Biochemist: Which surface of the target does this minibinder cover? The target is a putative HTH-type transcriptional regulator from Actinomycetes.

Its sequence is: MTTTPRSASPDDAADAARTARELRSAVGQLRRRLLELSDNRELTPSQTALLSRLGKHGPATASALATAERVRPQSVAATLGVLEERGYVVRTPDPDDGRRQLVSLTPDGQEVFEGRRQAGHEWLTQALRERLDADERRTLAEAIALMERLTRP

The starting binder, 71 residues long, is: SSDLYNEFEAATAGIDSADEQLETLFRAARERRERLDADGDLSEEEKEEERTAIGEATLYTMLMILADDDN

A model of the two together, with the target as the first chain:
Amino acid sequence: MTTTPRSASPDDAADAARTARELRSAVGQLRRRLLELSDNRELTPSQTALLSRLGKHGPATASALATAERVRPQSVAATLGVLEERGYVVRTPDPDDGRRQLVSLTPDGQEVFEGRRQAGHEWLTQALRERLDADERRTLAEAIALMERLTRP
Amino acid sequence: SSDLYNEFEAATAGIDSADEQLETLFRAARERRERLDADGDLSEEEKEEERTAIGEATLYTMLMILADDDN
């Protein structure tokens, strides 16, 4: 039975700080690449967020959307106006309160929502399969599991 | 594997802060790995393939959370 002595370095803190900075940089670069490549969308982040909310949760009033997205009502109104002009949303009277308007996805809006989700999933899957071999994908999965350990209380 | 993407996205939907979304995401991923490790019916090769799939879905969902937080 032997142990290999590892030189414990006073540099352990410096190594950890460098790793943290490099991790933040790599994650940021991947995030930017994913956003650039996942879909040739002409939608802003705010437009995308509202379209996704409607796709996941169904029709909602503009007020409910503003609350859910934590933005001002006039920002939601402007964003919905663009989505409506592009044919992605419609407003209809609320069947329970005819004074209110419900916003819902049109068929074209639903198609954009589902296409965006699928394109993002497909890009990542394809990038991993094309750029990494099986051993490298296993290493990446281990790294992701290590990142989870960092979030434990 | 597309089920994992939908599962993790659903688990983090409606959470107000990116920090809480990430914590929830990684907890969901850990629970999936624990169930996988306990599965006596899968070969080690099948478990490794699923670990890769869990990692992929975790990475994607994390990047989307961080992208939304950049507004």

Structural biologist: It covers a helical surface where hydrophobic side chains lie among charged ones. The binder's third helix supplies much of the contact, with help from the first two. All the structures and binding outcomes here are computed from models of the complex, and none is measured.

Biochemist: What does Met62Asp do in the binder's third helix?

Structural biologist: The modelled interface deteriorates sharply. Met62 rests against the target's Met147, whereas the variant cannot be placed reliably on the target. A short, charged side chain is probably costly to bury there.

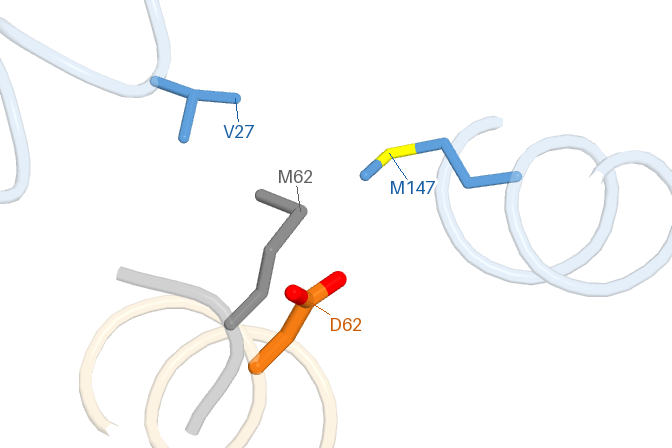
Met62Asp is shown with the old side chain in gray, the new one in orange, and target residues Val27 and Met147 in blue. The close-ups each come from a single predicted structure, whose polar contacts are dashed; a bond that most other predictions lack is treated as absent in the text.

Biochemist: What about Glu9Arg in the first helix with Arg33Glu in the second?

Structural biologist: This variant is expected to be a far weaker binder. Glu9 forms a salt bridge with target Arg117 and a hydrogen bond with His121, while Arg33 touches target Ala145. No dependable arrangement emerges after the charge reversals. Repulsion from Arg117 is plausible, but either substitution could be responsible.

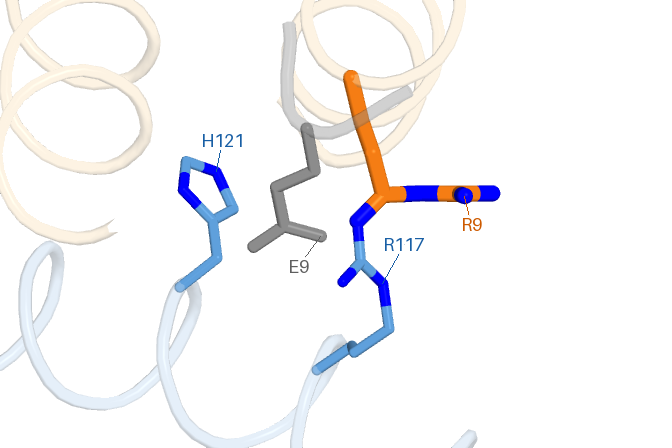
Glu9Arg appears beside target residues Arg117 and His121.

Biochemist: How does Asn6His, in the first helix, fare with Glu56Tyr in the third?

Structural biologist: The pair is expected to reduce affinity. Position 6 loses its hydrogen bond to target Arg117. Tyr56 lies against target Leu128 and Arg137 but lacks the glutamate's hydrogen bonds to Thr125, so the ring may be poor compensation for the lost polar contacts.

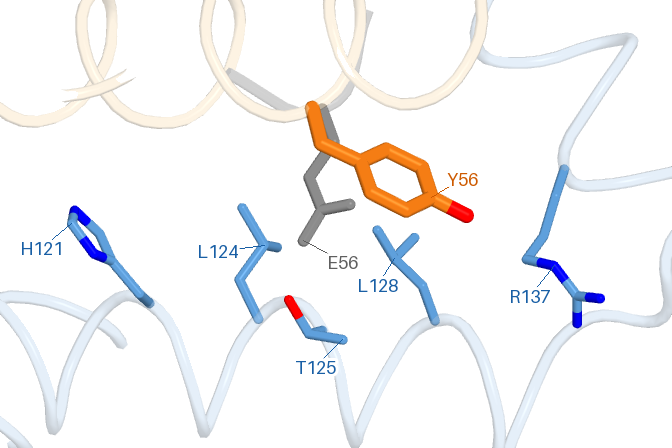
Glu56Tyr is drawn with target residues including Thr125, Leu128 and Arg137.

Biochemist: And Thr52Lys with Tyr60Ile, both in the third helix?

Structural biologist: The modelled interface deteriorates. Where threonine nestles against target Arg137, lysine brings a like charge close. Ile60 keeps the tyrosine's contacts with target His121 and Leu124 but loses Leu34 and Gly120, and the binder shifts. Both repulsion and the missing ring may contribute.

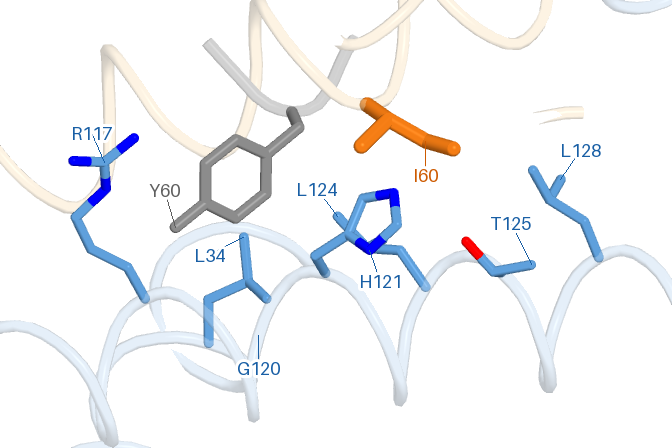
Tyr60Ile sits among target residues including Leu34, Gly120, His121 and Leu124.

Biochemist: What happens with Glu48Leu, earlier in that helix?

Structural biologist: Predicted affinity is essentially unchanged. Either side chain leans on target Arg138, and a new salt bridge from binder Arg51 to target Glu142 brings no clear benefit.

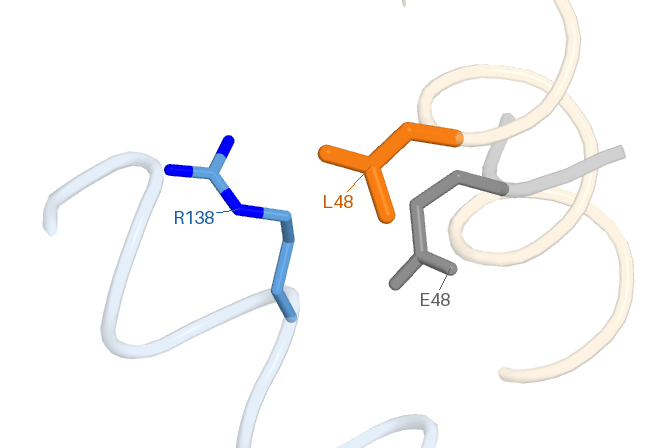
Glu48Leu is shown next to target Arg138.

Biochemist: What about Arg30Trp in the second helix?

Structural biologist: It is expected to be a weaker binder. Arg30 pairs with target Glu148, despite the nearby positive charge of Arg152. Tryptophan settles against Arg152 but gives up that salt bridge, and binder Phe26 loses target Met147. The charge pair seems worth more than the new packing.

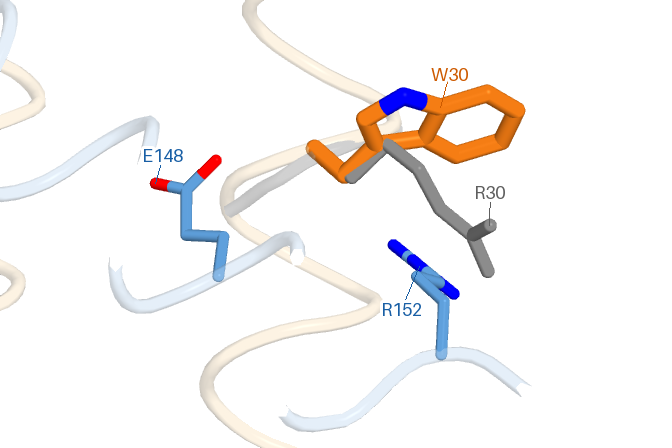
Arg30Trp appears with target residues Glu148 and Arg152.

Biochemist: And Asn6Glu together with Glu48Asp?

Structural biologist: The modelled interface holds about level. Position 6 again loses its hydrogen bond to target Arg117, suggesting that bond is dispensable, while Asp48 still meets target Arg138. The starting design remains the parent sequence.

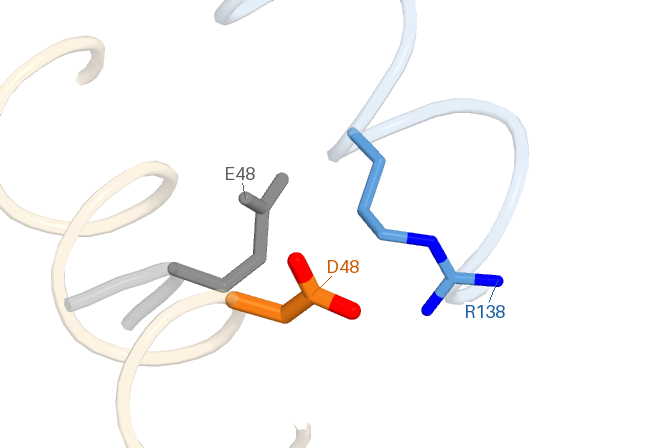
Glu48Asp is drawn beside target Arg138.

Biochemist: What does Asp16Trp do in the loop between the first two helices?

Structural biologist: The modelled interface improves. Aspartate has no stable partner, whereas tryptophan reaches target Arg53, His57 and Ala68. Binder Gln21 also gains a hydrogen bond to target Lys56, and binder Glu56 a salt bridge to target Arg137, though some other contacts lapse. The broad ring probably helps by covering additional surface. This becomes the parent sequence.

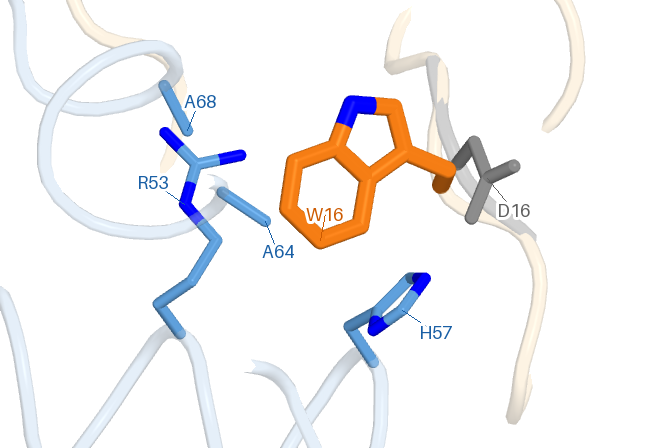
Asp16Trp is shown near target Arg53, His57, Ala64 and Ala68, with the old binder superimposed on the new pose.

Biochemist: How does Ile65Glu fare in the third helix?

Structural biologist: It is expected to reduce affinity greatly. Isoleucine only grazes target Lys56, and glutamate gains a salt bridge with target Arg117. However, the binder shifts, separating its Trp16 from target Ala68 and breaking its Gln21 hydrogen bond. The isoleucine may help support the arrangement those contacts need.

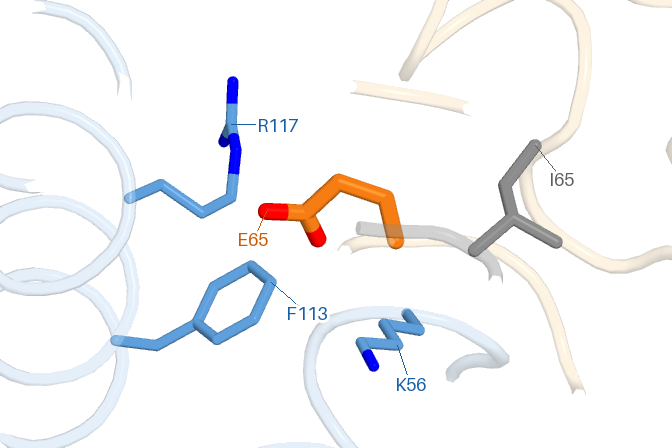
Ile65Glu appears with target residues Lys56, Phe113 and Arg117.

Biochemist: What about Glu48Met with Asp70Ile, in the binder's tail?

Structural biologist: Together they are expected to enhance affinity. Met48 keeps the contact with target Arg138 and removes a negative charge near target Glu142, which now pairs with binder Arg51. Asp70 only brushes target Glu69 in the parent sequence, while Ile70 tucks against target Ala49. This variant cannot divide the credit, and both substitutions are carried forward.

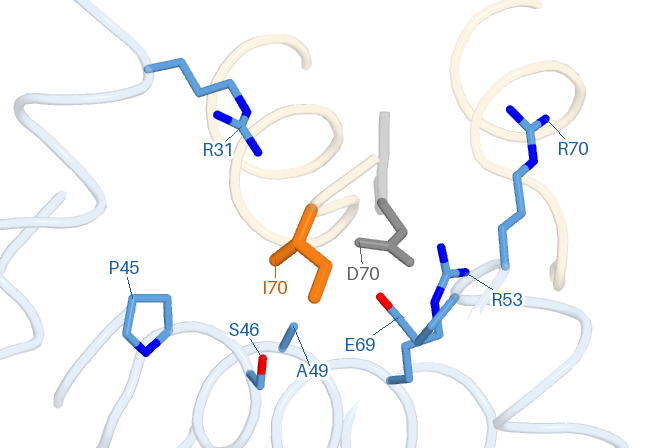
Asp70Ile is drawn with target residues including Pro45, Ala49 and Glu69.

Biochemist: And Thr52Gly?

Structural biologist: The modelled interface deteriorates. Glycine gives up the threonine's contact with target Arg137 and scarcely reaches Ala141, and binder Glu56 loses its salt bridge to Arg137. Glycine's flexibility may also loosen the helix.

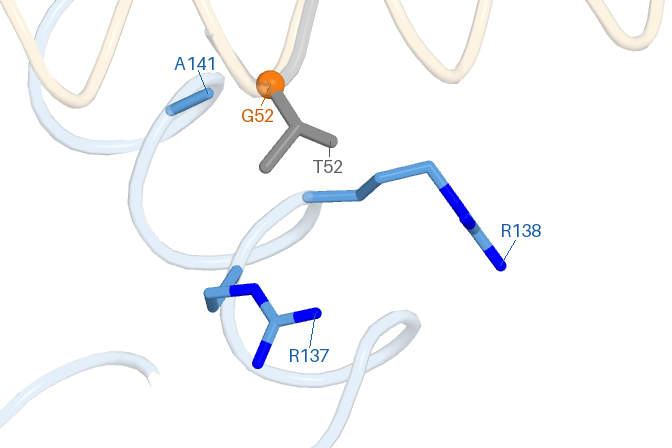
Thr52Gly is shown near target Arg137, Arg138 and Ala141.

Biochemist: What comes of Arg30Tyr with Ala67Asp, late in the third helix?

Structural biologist: That variant is expected to be a much weaker binder. Tyr30 touches target Glu148 but cannot keep the salt bridge. Asp67 trades alanine's contact with target Leu35 for a salt bridge to Arg31, and binder Trp16 loses part of its hold. The lost charge pair or the new charge near a leucine could each contribute.

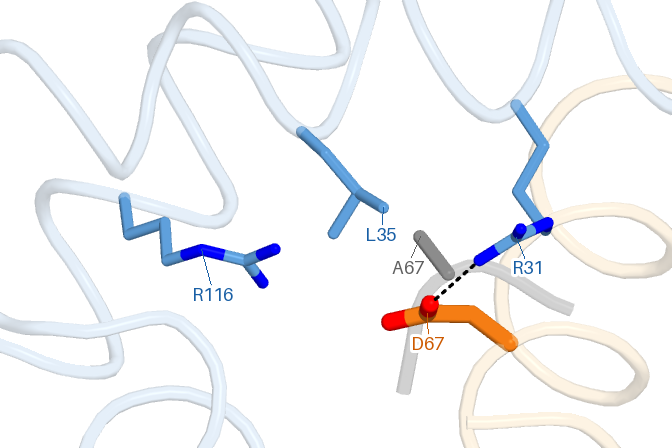
Ala67Asp appears among target residues Arg31, Leu35 and Arg116.

Biochemist: What does the neighbouring substitution Leu66Gln do?

Structural biologist: It is expected to reduce affinity. Leu66 lies against target Arg31 and hydrogen-bonds to it through the backbone, while glutamine merely skims that residue and others nearby. The binder's first helix gains hydrogen bonds, but its Trp16 loses contacts. Leucine's nonpolar bulk probably seats this end of the helix better.

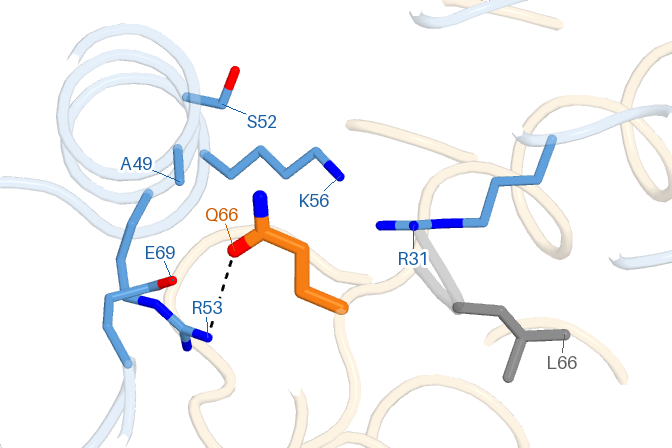
Leu66Gln is shown with target residues including Arg31, Arg53 and Lys56, with the old binder overlaid on the new pose.

Biochemist: How about Met48Ala?

Structural biologist: Predicted affinity stays about the same, although the contact with target Arg138 disappears, as does the salt bridge from binder Arg51 to target Glu142. That hints that Ile70 matters more in the earlier pair. The parent sequence keeps Met48.

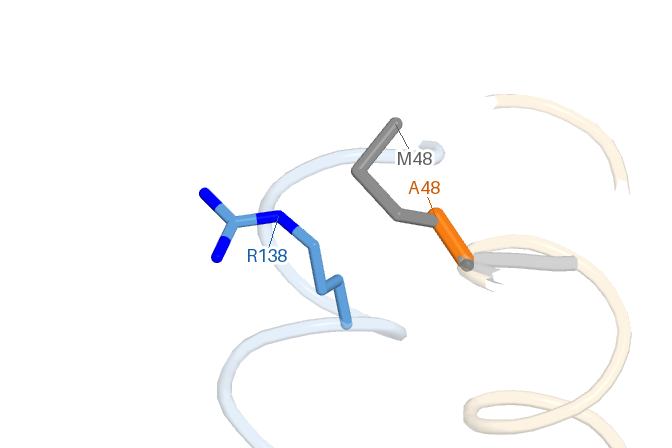
Met48Ala is drawn next to target Arg138.

Biochemist: What happens with Leu63Phe in the third helix?

Structural biologist: The modelled interface deteriorates severely. Leucine fits against target Leu30 and Leu34, and phenylalanine additionally reaches Val27 and Arg31. Yet binder Gly14 loses its backbone hydrogen bond with target Lys56, and binder Trp16 loses target Ala64. The larger ring may crowd this site and disturb the fit elsewhere.

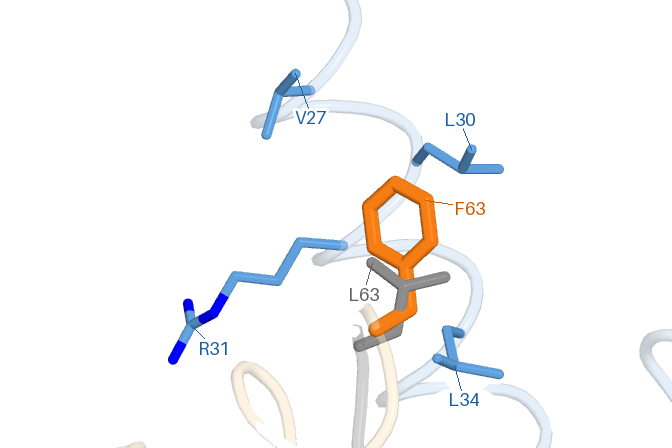
Leu63Phe sits among target residues Val27, Leu30, Arg31 and Leu34.

Biochemist: And Tyr60Phe?

Structural biologist: This variant is expected to be a stronger binder, and it becomes the parent sequence. The ring stays against target Gly120, His121 and Leu124, while the hydrogen bond to the backbone of target Arg117 goes. The contacts alone do not explain the gain; perhaps burying the hydroxyl costs more than its bond repays.

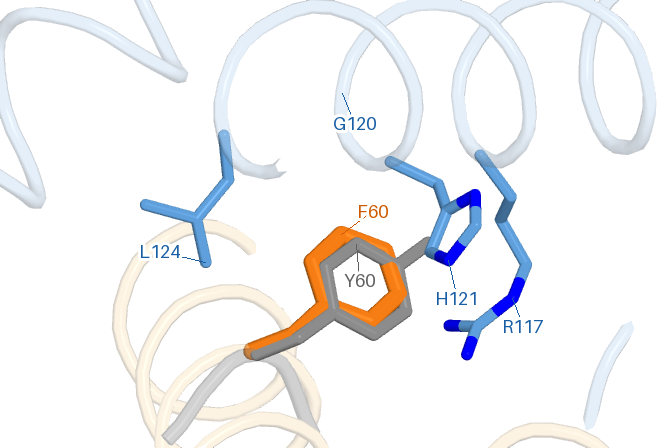
Tyr60Phe appears with target residues Arg117, Gly120, His121 and Leu124.

Biochemist: Which design comes out best overall?

Structural biologist: The one carrying Asp16Trp, Glu48Met, Tyr60Phe and Asp70Ile. It is expected to be a far stronger binder than the starting design, and its interface is predicted with confidence.

Its sequence is: SSDLYNEFEAATAGIWSADEQLETLFRAARERRERLDADGDLSEEEKMEERTAIGEATLFTMLMILADDIN

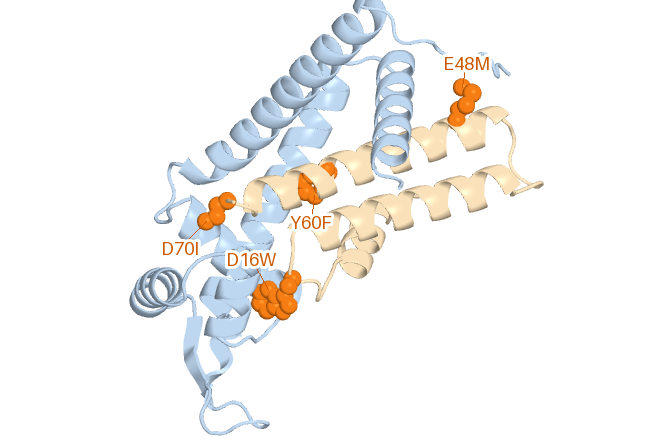
The whole final complex is shown with the target in pale blue, the binder in pale orange, and side chains that differ from the start as orange spheres.

Biochemist: So what does this target want from a binder?

Structural biologist: The predictions favor a hydrophobic face on the binder's third helix: Phe60 against target His121 and Leu124, Met62 against target Met147, Leu63 against target Leu30 and Leu34, and Leu66 against target Arg31. They also favor extending the interface with Trp16 beside target Arg53 and His57, and probably Ile70 beside target Ala49.

Around that face, they support keeping binder Thr52 and Ile65, and Arg30 paired with target Glu148. Binder Glu9 and Glu56, facing target Arg117 and Arg137, also look worth keeping, though that evidence comes from paired substitutions. Position 48 tolerates varied side chains.

They disfavor acidic residues at binder positions 62 and 65, glycine at 52, glutamine at 66, and aromatic rings in place of Arg30 or Leu63. In these models, an added salt bridge or a bigger side chain is no guarantee of improvement when the rest of the interface has to give way.